The starting design was a 93-residue minibinder that lay with its second and third helices against pyridoxamine 5'-phosphate oxidase, covering a short target helix, the loop after it and a neighbouring strand.

Target sequence: MGQLFEALSPRHVTFIEGQKIFFVGTAAAKGSVNLSPKGGDSLRVLDAHTLAWLNLTGSGNESAAQVLQQPRMTVMFCAFEGAPLILRAYGQARVLHRTDPQWPSLLALFPPSVAARQIFLLDIERVQTSCGMSVPLYEYQGDREDLANWSARQGQEGIEAYWRKKNQLSLDGLESEILARSGLQADD

Starting design: PSLEDLLKEFEIIMKDFPDFREYDKIAIRKIVADAKEKKARGEEERGKSLFRLFEKAFFENMKALLEREGEGKKFSPEAAKRFFEKLEDYIFN

Here is the predicted structure of the unmutated complex.
Amino acid sequence: MGQLFEALSPRHVTFIEGQKIFFVGTAAAKGSVNLSPKGGDSLRVLDAHTLAWLNLTGSGNESAAQVLQQPRMTVMFCAFEGAPLILRAYGQARVLHRTDPQWPSLLALFPPSVAARQIFLLDIERVQTSCGMSVPLYEYQGDREDLANWSARQGQEGIEAYWRKKNQLSLDGLESEILARSGLQADD
Amino acid sequence: PSLEDLLKEFEIIMKDFPDFREYDKIAIRKIVADAKEKKARGEEERGKSLFRLFEKAFFENMKALLEREGEGKKFSPEAAKRFFEKLEDYIFN
């Protein structure tokens, strides 16, 4: 019912690029396990071993804090239409912010957004497929515009203020280092 | 032509879009450096993949920008395509 691969095949890439939503799992050595649903054209397959995920500003910053402590990450894709399939990419992630040398070239792969917060690079070690026969069917109706509208109203300074207020610590108290990594002054 | 000559050509192409122009110039420099590094390491196909992703993203982003804010602004897709052909040649040949 399932198969294991060392890298993404072309068929896997076609499947991934057709998905409207994906799910990101991260965890530190102890504490909470995080699951994040993501969409909105925020994923790129860079090659058979590498995914890039632009993580826009949100109320939590769990993935960044957890990856800094333990870099393991799983990205899951699931067919909600067409033939059933579940695909999981497992590996080690790095988190990049605007002070990183690779930021400009990676950010340019995505639509511009004032909400751009960080980019995760997943170095894929394993790919697993499973049948997904019990996953329900959904009809895609479009992306929400709520975050784009909110972030446009905030502007760059408002987004940075939001990072300072909400994005420095995970639920478990782990530091995301977002201020330093974004080139912002530390809190007093 | 040098990378600087190509970037001057890019500045002309992006004359009416100065914010994107300046960001994309920085991105171009990094894409060129990364692709040449991969080529030198025998990973030329990975460098070509990165370049193709960047080119695709550029045109998709410009299409969206022109639809939203393009009234009265000039952009030649043909000139941009020729620029990317020259840039590809500069990196890989």
């Amino acid at each position: 019912m399932g198969q294991l691969f060392e890298a993404l095949s072309p068929r896997h890439v076609t499947f991934i690029e057709g998905q409207k939503i994906f799910f990101v799992g991260t965890a530190a050595a102890k504490g909470s396990v995080n699951l994040s649903p993501k969409g909105g054209d925020s994923l790129r397959v860079l090659d058979a071993h590498t995914l890039a995920w632009l993580n826009l500003t949100g109320s939590g910053n769990e993935s960044a804090a957890q990856v800094l402590q333990q870099p393991r990450m799983t990205v899951m894709f699931c067919a909600f239409e067409g033939a059933p399939l579940i695909l999981r990419a497992y590996g080690q992630a790095r988190v990049l912010h605007r002070t990183d040398p690779q930021w400009p070239s990676l950010l340019a792969l995505f639509p511009p957004s004032v909400a751009a917060r960080q980019i995760f690079l997943l170095d894929i070690e394993r790919v697993q497929t499973s049948c997904g026969m019990s996953v329900p069917l959904y009809e895609y109706q479009g992306d929400r515009e709520d975050l784009a509208n909110w972030s446009a109203r905030q502007g760059q300074e408002g987004i940075e203020a939001y990072w300072r207020k909400k994005n420095q610590l995970s639920l478990d108290g782990l530091e995301s280092e977002i201020l330093a990594r974004s080139g912002l002054q530390a809190d007093d | 032509p040098s990378l600087e000559d190509l970037l001057k050509e890019f500045e002309i192409i992006m004359k009416d879009f100065p914010d994107f122009r300046e960001y994309d110039k920085i991105a171009i420099r990094k894409i060129v450096a990364d692709a040449k590094e991969k080529k030198a390491r025998g990973e030329e196909e990975r460098g070509k993949s990165l370049f193709r992703l960047f080119e695709k993203a550029f045109f998709e982003n410009m299409k969206a920008l022109l639809e939203r804010e393009g009234e009265g602004k000039k952009f030649s897709p043909e000139a941009a395509k020729r620029f990317f052909e020259k840039l590809e040649d500069y990196i890989f040949n």

On binder helix 2, F20, I26 and I31 rested on target P112, P104 and S105, respectively. On helix 3, L53, F54 and A57 met target L46, A108 and L109. Binder R46 formed a salt bridge with target D47, and binder N61 hydrogen-bonded to the backbone of target F110.

All structures and binding outcomes here were computed, and none was measured. Each round made one binder mutation in the best design so far.

Round 1 tried K30->S on helix 2, where the lysine only grazed target P101 and S105. The predicted effect was much stronger binding, and the mutation was kept. S30 hydrogen-bonded to the backbone of both residues and to the S105 side chain, while nestling against P104 and S105. A short hydroxyl side chain probably reached polar groups that the long lysine overshot.

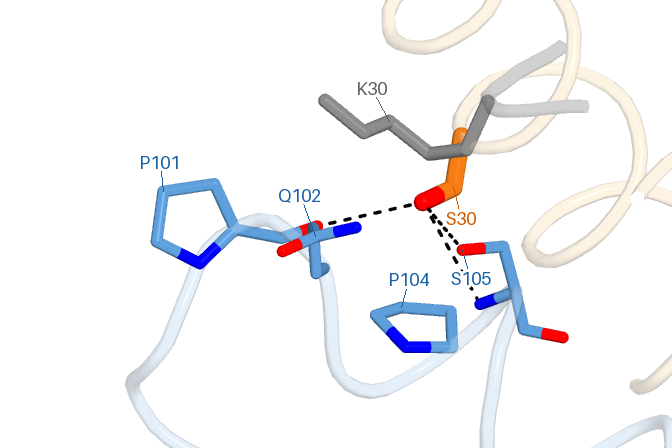
K30->S beside target P101, Q102, P104 and S105, with the old side chain gray, the new one orange and target residues blue. Each close-up shows one of several predicted models, with close polar atoms joined by dashes; the text follows the consensus of the predictions, so the two can differ.

Round 2 made R46->G on helix 3, where the arginine paired with target D47 and hydrogen-bonded to T50. As a result, computed affinity fell sharply, and R46 stayed. Glycine made no lasting contact, and binder S30 lost its bond to the target S105 backbone. Losing the charge pair probably mattered, and glycine may also have loosened the helix.

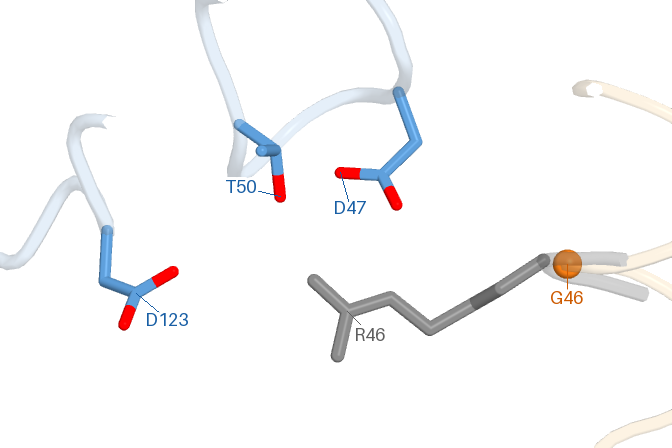
R46->G with target D47, T50 and D123.

Round 3 tested I26->L, at a helix 2 position resting on target P104. Set against the best design so far, the variant's predicted affinity came out about even, and it was not adopted. Leucine also leaned on P104, and binder N61 regained a bond to the target F110 backbone that had lapsed with K30->S. The proline seemed to accept either isomer.

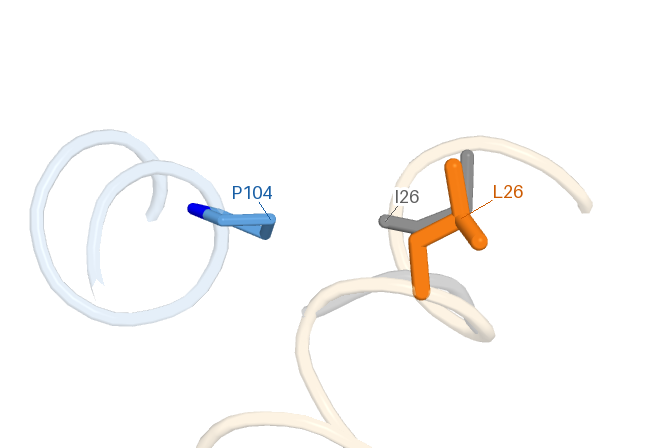
I26->L with target P104.

Round 4 introduced Y23->W on helix 2, where the tyrosine lay against target L107. The mutation was expected to leave the complex about as stable as before, so Y23 remained. Tryptophan spread over target P104, L107 and A108, and the bond from binder N61 to target F110 reappeared. These contacts did not explain the lack of a gain.

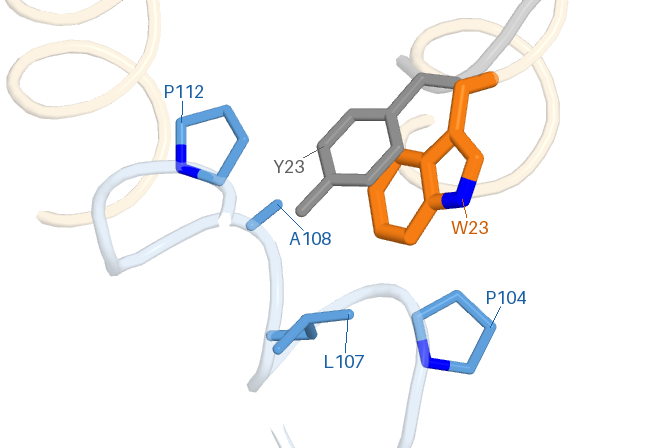
Y23->W with target P104, L107, A108 and P112.

Round 5 tried N61->M on helix 3. In the best design so far, this asparagine only brushed target A108, F110, P111 and P112. In terms of modelled binding, the mutation was a large step backward and was dropped. Methionine settled on P112, but its side chain cannot donate a hydrogen bond, which may have suited the nearby target backbone poorly.

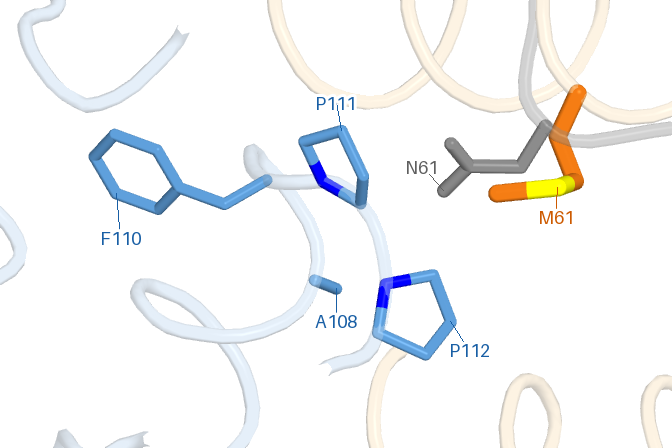
N61->M with target A108, F110, P111 and P112.

Round 6 made I31->Y on helix 2, where the isoleucine sat against target S105. The variant was predicted to bind far less strongly and was set aside. Tyrosine hardly met S105, and binder S30 lost its bond to that residue's backbone, although binder N61 regained its bond to target F110. The bulky ring may have disturbed the fit around S30.

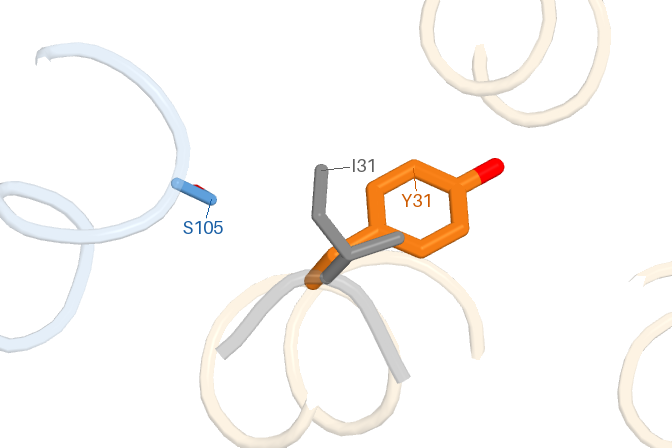
I31->Y with target S105.

Round 7 tested N61->V, replacing the asparagine that skimmed target A108 and the following loop. The likely effect, as modelled, was much weaker binding, so N61 stayed. The variant could not be placed reliably on the target, leaving no contacts to interpret. Valine, like methionine, lacks a side-chain hydrogen-bond donor, a possible common cause.

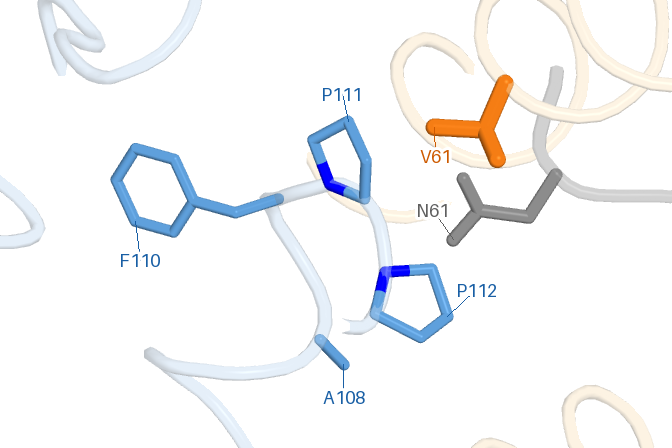
N61->V with target A108, F110, P111 and P112.

Round 8 introduced I31->L at the helix 2 contact with target S105. As a result, predicted affinity increased, and the mutation was carried forward with K30->S. Leucine itself touched S105 only lightly, but binder A27 now met target P104 and binder D34 met target Q102. Its shape may have let the helix seat more closely than isoleucine or tyrosine allowed.

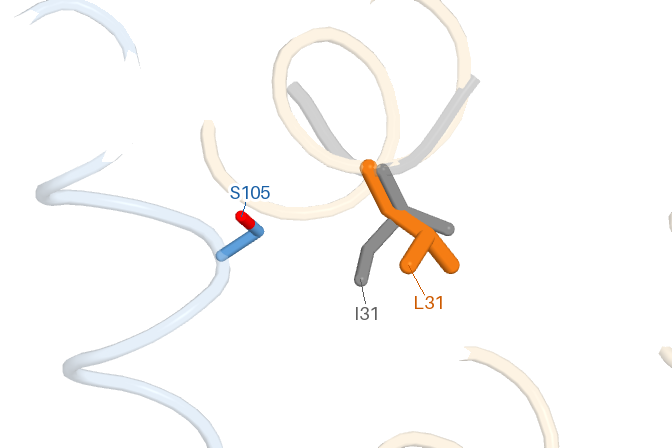
I31->L with target S105.

Round 9 tried N61->K, with the asparagine now bonded to the target F110 backbone. The variant's computed affinity came out roughly level with the best design so far, and N61 was retained. Lysine bonded to the backbone of target A108 instead. Together with the methionine and valine results, this suggested that a hydrogen-bond donor mattered more here than length.

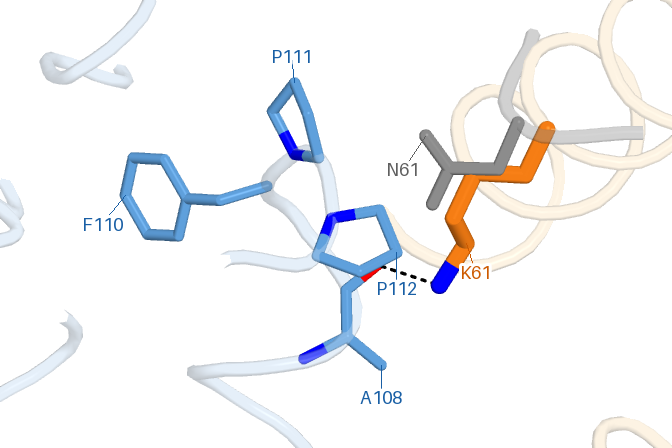
N61->K with target A108, F110, P111 and P112.

Round 10 made I26->V, shortening the side chain that lay on target P104. This was expected to leave the strength of the complex essentially unchanged, and it was not taken up. Valine still reached P104, so the extra carbon of isoleucine or leucine apparently added little.

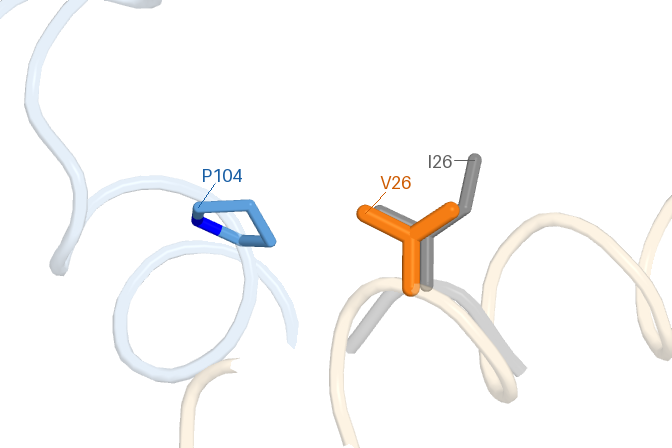
I26->V with target P104.

Round 11 tested A57->L on helix 3, where the alanine faced and touched target L109. For predicted binding, this was a major setback, and A57 stayed. Leucine kept the L109 contact, and binder L53 and F54 joined it there, but binder L50 came off L109 and binder A27 came off target P104. The added bulk probably shifted the binder out of its close fit.

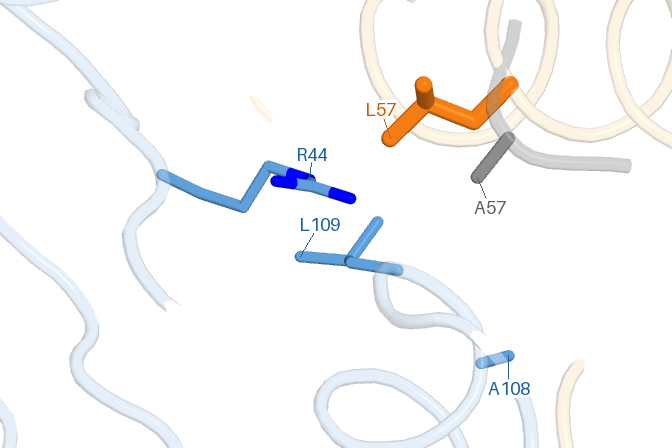
A57->L with target R44, A108 and L109.

Round 12 introduced A27->F on helix 2, where the alanine was tucked against target P104. The variant was modelled as binding far more weakly than the best design so far and was discarded. No dependable bound arrangement emerged. A phenyl ring plausibly could not fit the space that a methyl group had occupied.

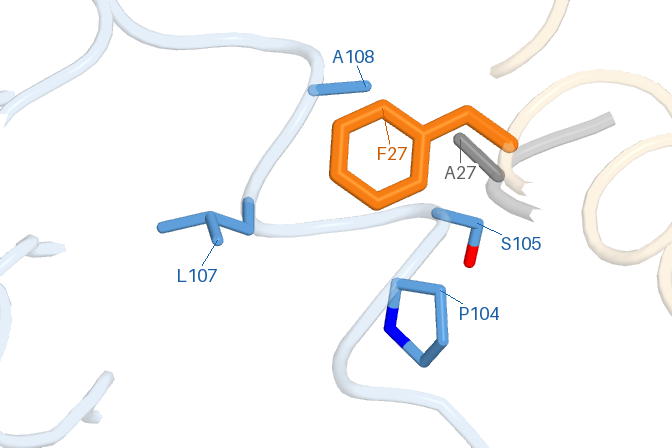
A27->F with target P104, S105, L107 and A108.

Round 13 tried K38->R on helix 2, where the lysine made glancing contact with target Q102. The predicted effect was binding neither clearly stronger nor weaker, so K38 remained. Arginine was just as marginal against Q102, as might be expected for an exchange of like charges at the rim of the interface.

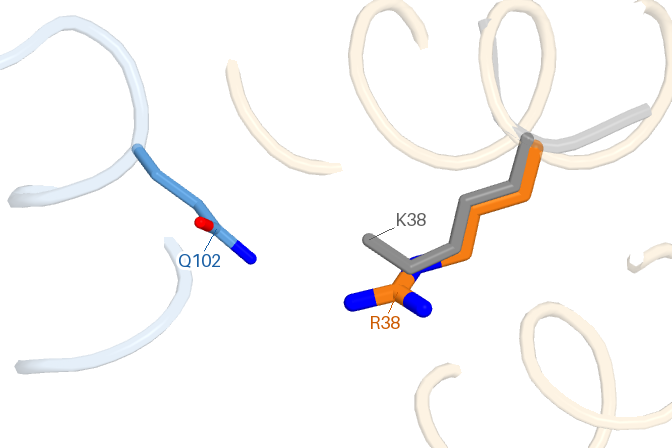
K38->R with target Q102.

Round 14 made F54->R on helix 3, where the ring covered target A108. As a result, modelled affinity dropped steeply, and F54 was kept. Arginine still lay on A108, but binder A27 lost its contact with target P104. A charged, flexible side chain was probably a poor substitute for an aromatic ring on this largely nonpolar patch.

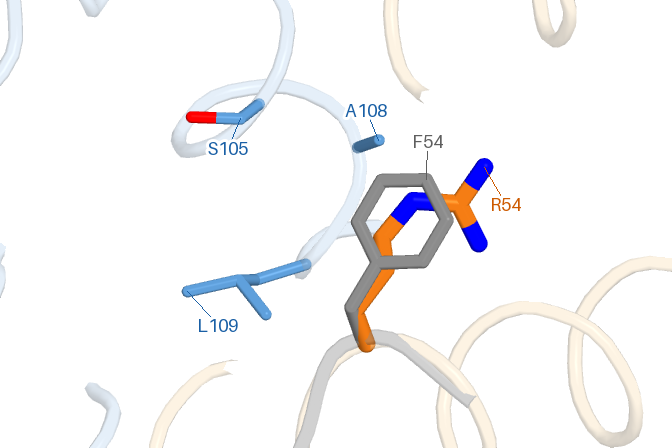
F54->R with target S105, A108 and L109.

Round 15 tested L50->A on helix 3, where the leucine pressed on target L109. The variant's predicted affinity came out far behind the best design so far, and it was rejected. Alanine had no stable contact with the target, suggesting that leucine's reach was needed to bury L109.

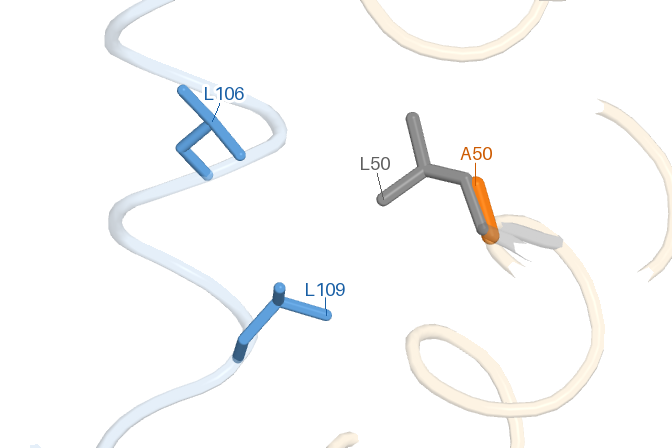
L50->A with target L106 and L109.

Round 16 introduced A27->I at the helix 2 alanine resting on target P104. The mutation was expected to weaken the complex greatly, and A27 stayed. As with phenylalanine, the binder's placement was uncertain. Both results pointed to a lack of room at this position, though there were no reliable contacts to confirm it.

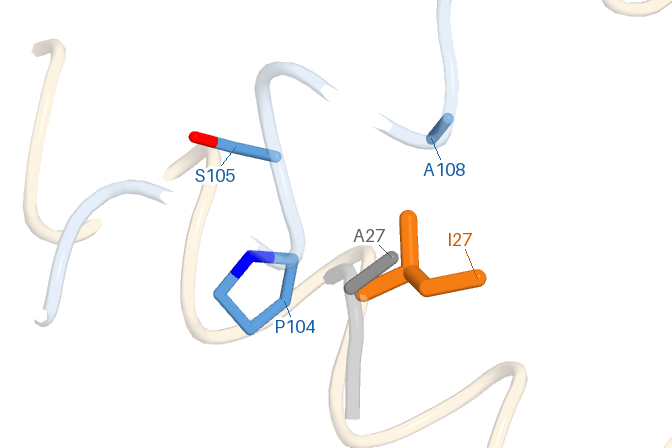
A27->I with target P104, S105 and A108.

Round 17 tried D24->M on helix 2, where the aspartate had no persistent target contact. In terms of predicted binding, this was an improvement, and it was kept. Methionine reached target A108, and binder L31 settled onto target S105. Exchanging a charge for a flexible nonpolar side chain probably extended the hydrophobic cover that binder F54 gave A108.

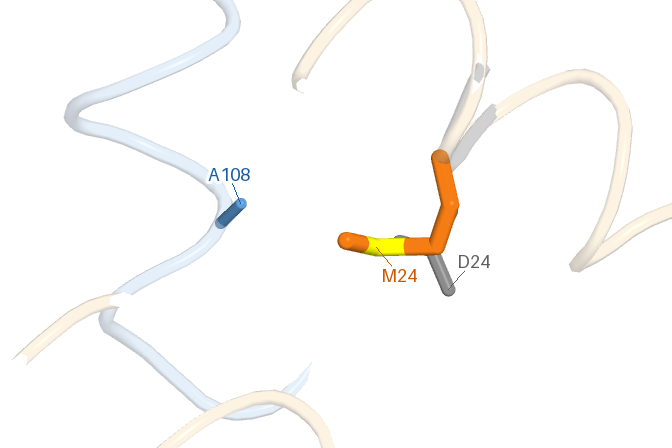
D24->M with target A108.

The best design overall carried K30->S, I31->L and D24->M. It was predicted to bind far better than the start, with a confidently modelled interface.

Final design: PSLEDLLKEFEIIMKDFPDFREYMKIAIRSLVADAKEKKARGEEERGKSLFRLFEKAFFENMKALLEREGEGKKFSPEAAKRFFEKLEDYIFN

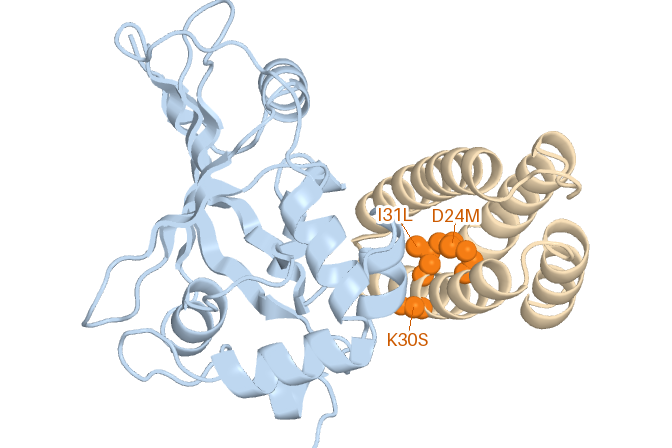
The final complex, with the target pale blue, the binder pale orange and the side chains changed by D24->M, K30->S and I31->L as orange spheres.

The predictions favored a binder that fitted closely around the target helix from Q102 to L109. Its nonpolar contacts called for leucine's reach at binder position 50 against target L109, with phenylalanine at 54 and methionine at 24 over target A108. At position 31, leucine was preferred to isoleucine. Positions 27 and 57 did best as alanine, apparently because the two proteins came so close there.

The favored polar side chains on the binder were a small serine at 30 for target P101 and S105, arginine at 46 for target D47, and a donor such as asparagine or lysine at 61 for the target backbone at F110 or A108. Binder positions 23, 26 and 38 tolerated similar side chains without clear benefit. The changes to avoid, by these predictions, were added bulk at 27 or 57, tyrosine at 31, arginine at 54, nonpolar residues at 61, and cutting back the side chains at 46 or 50.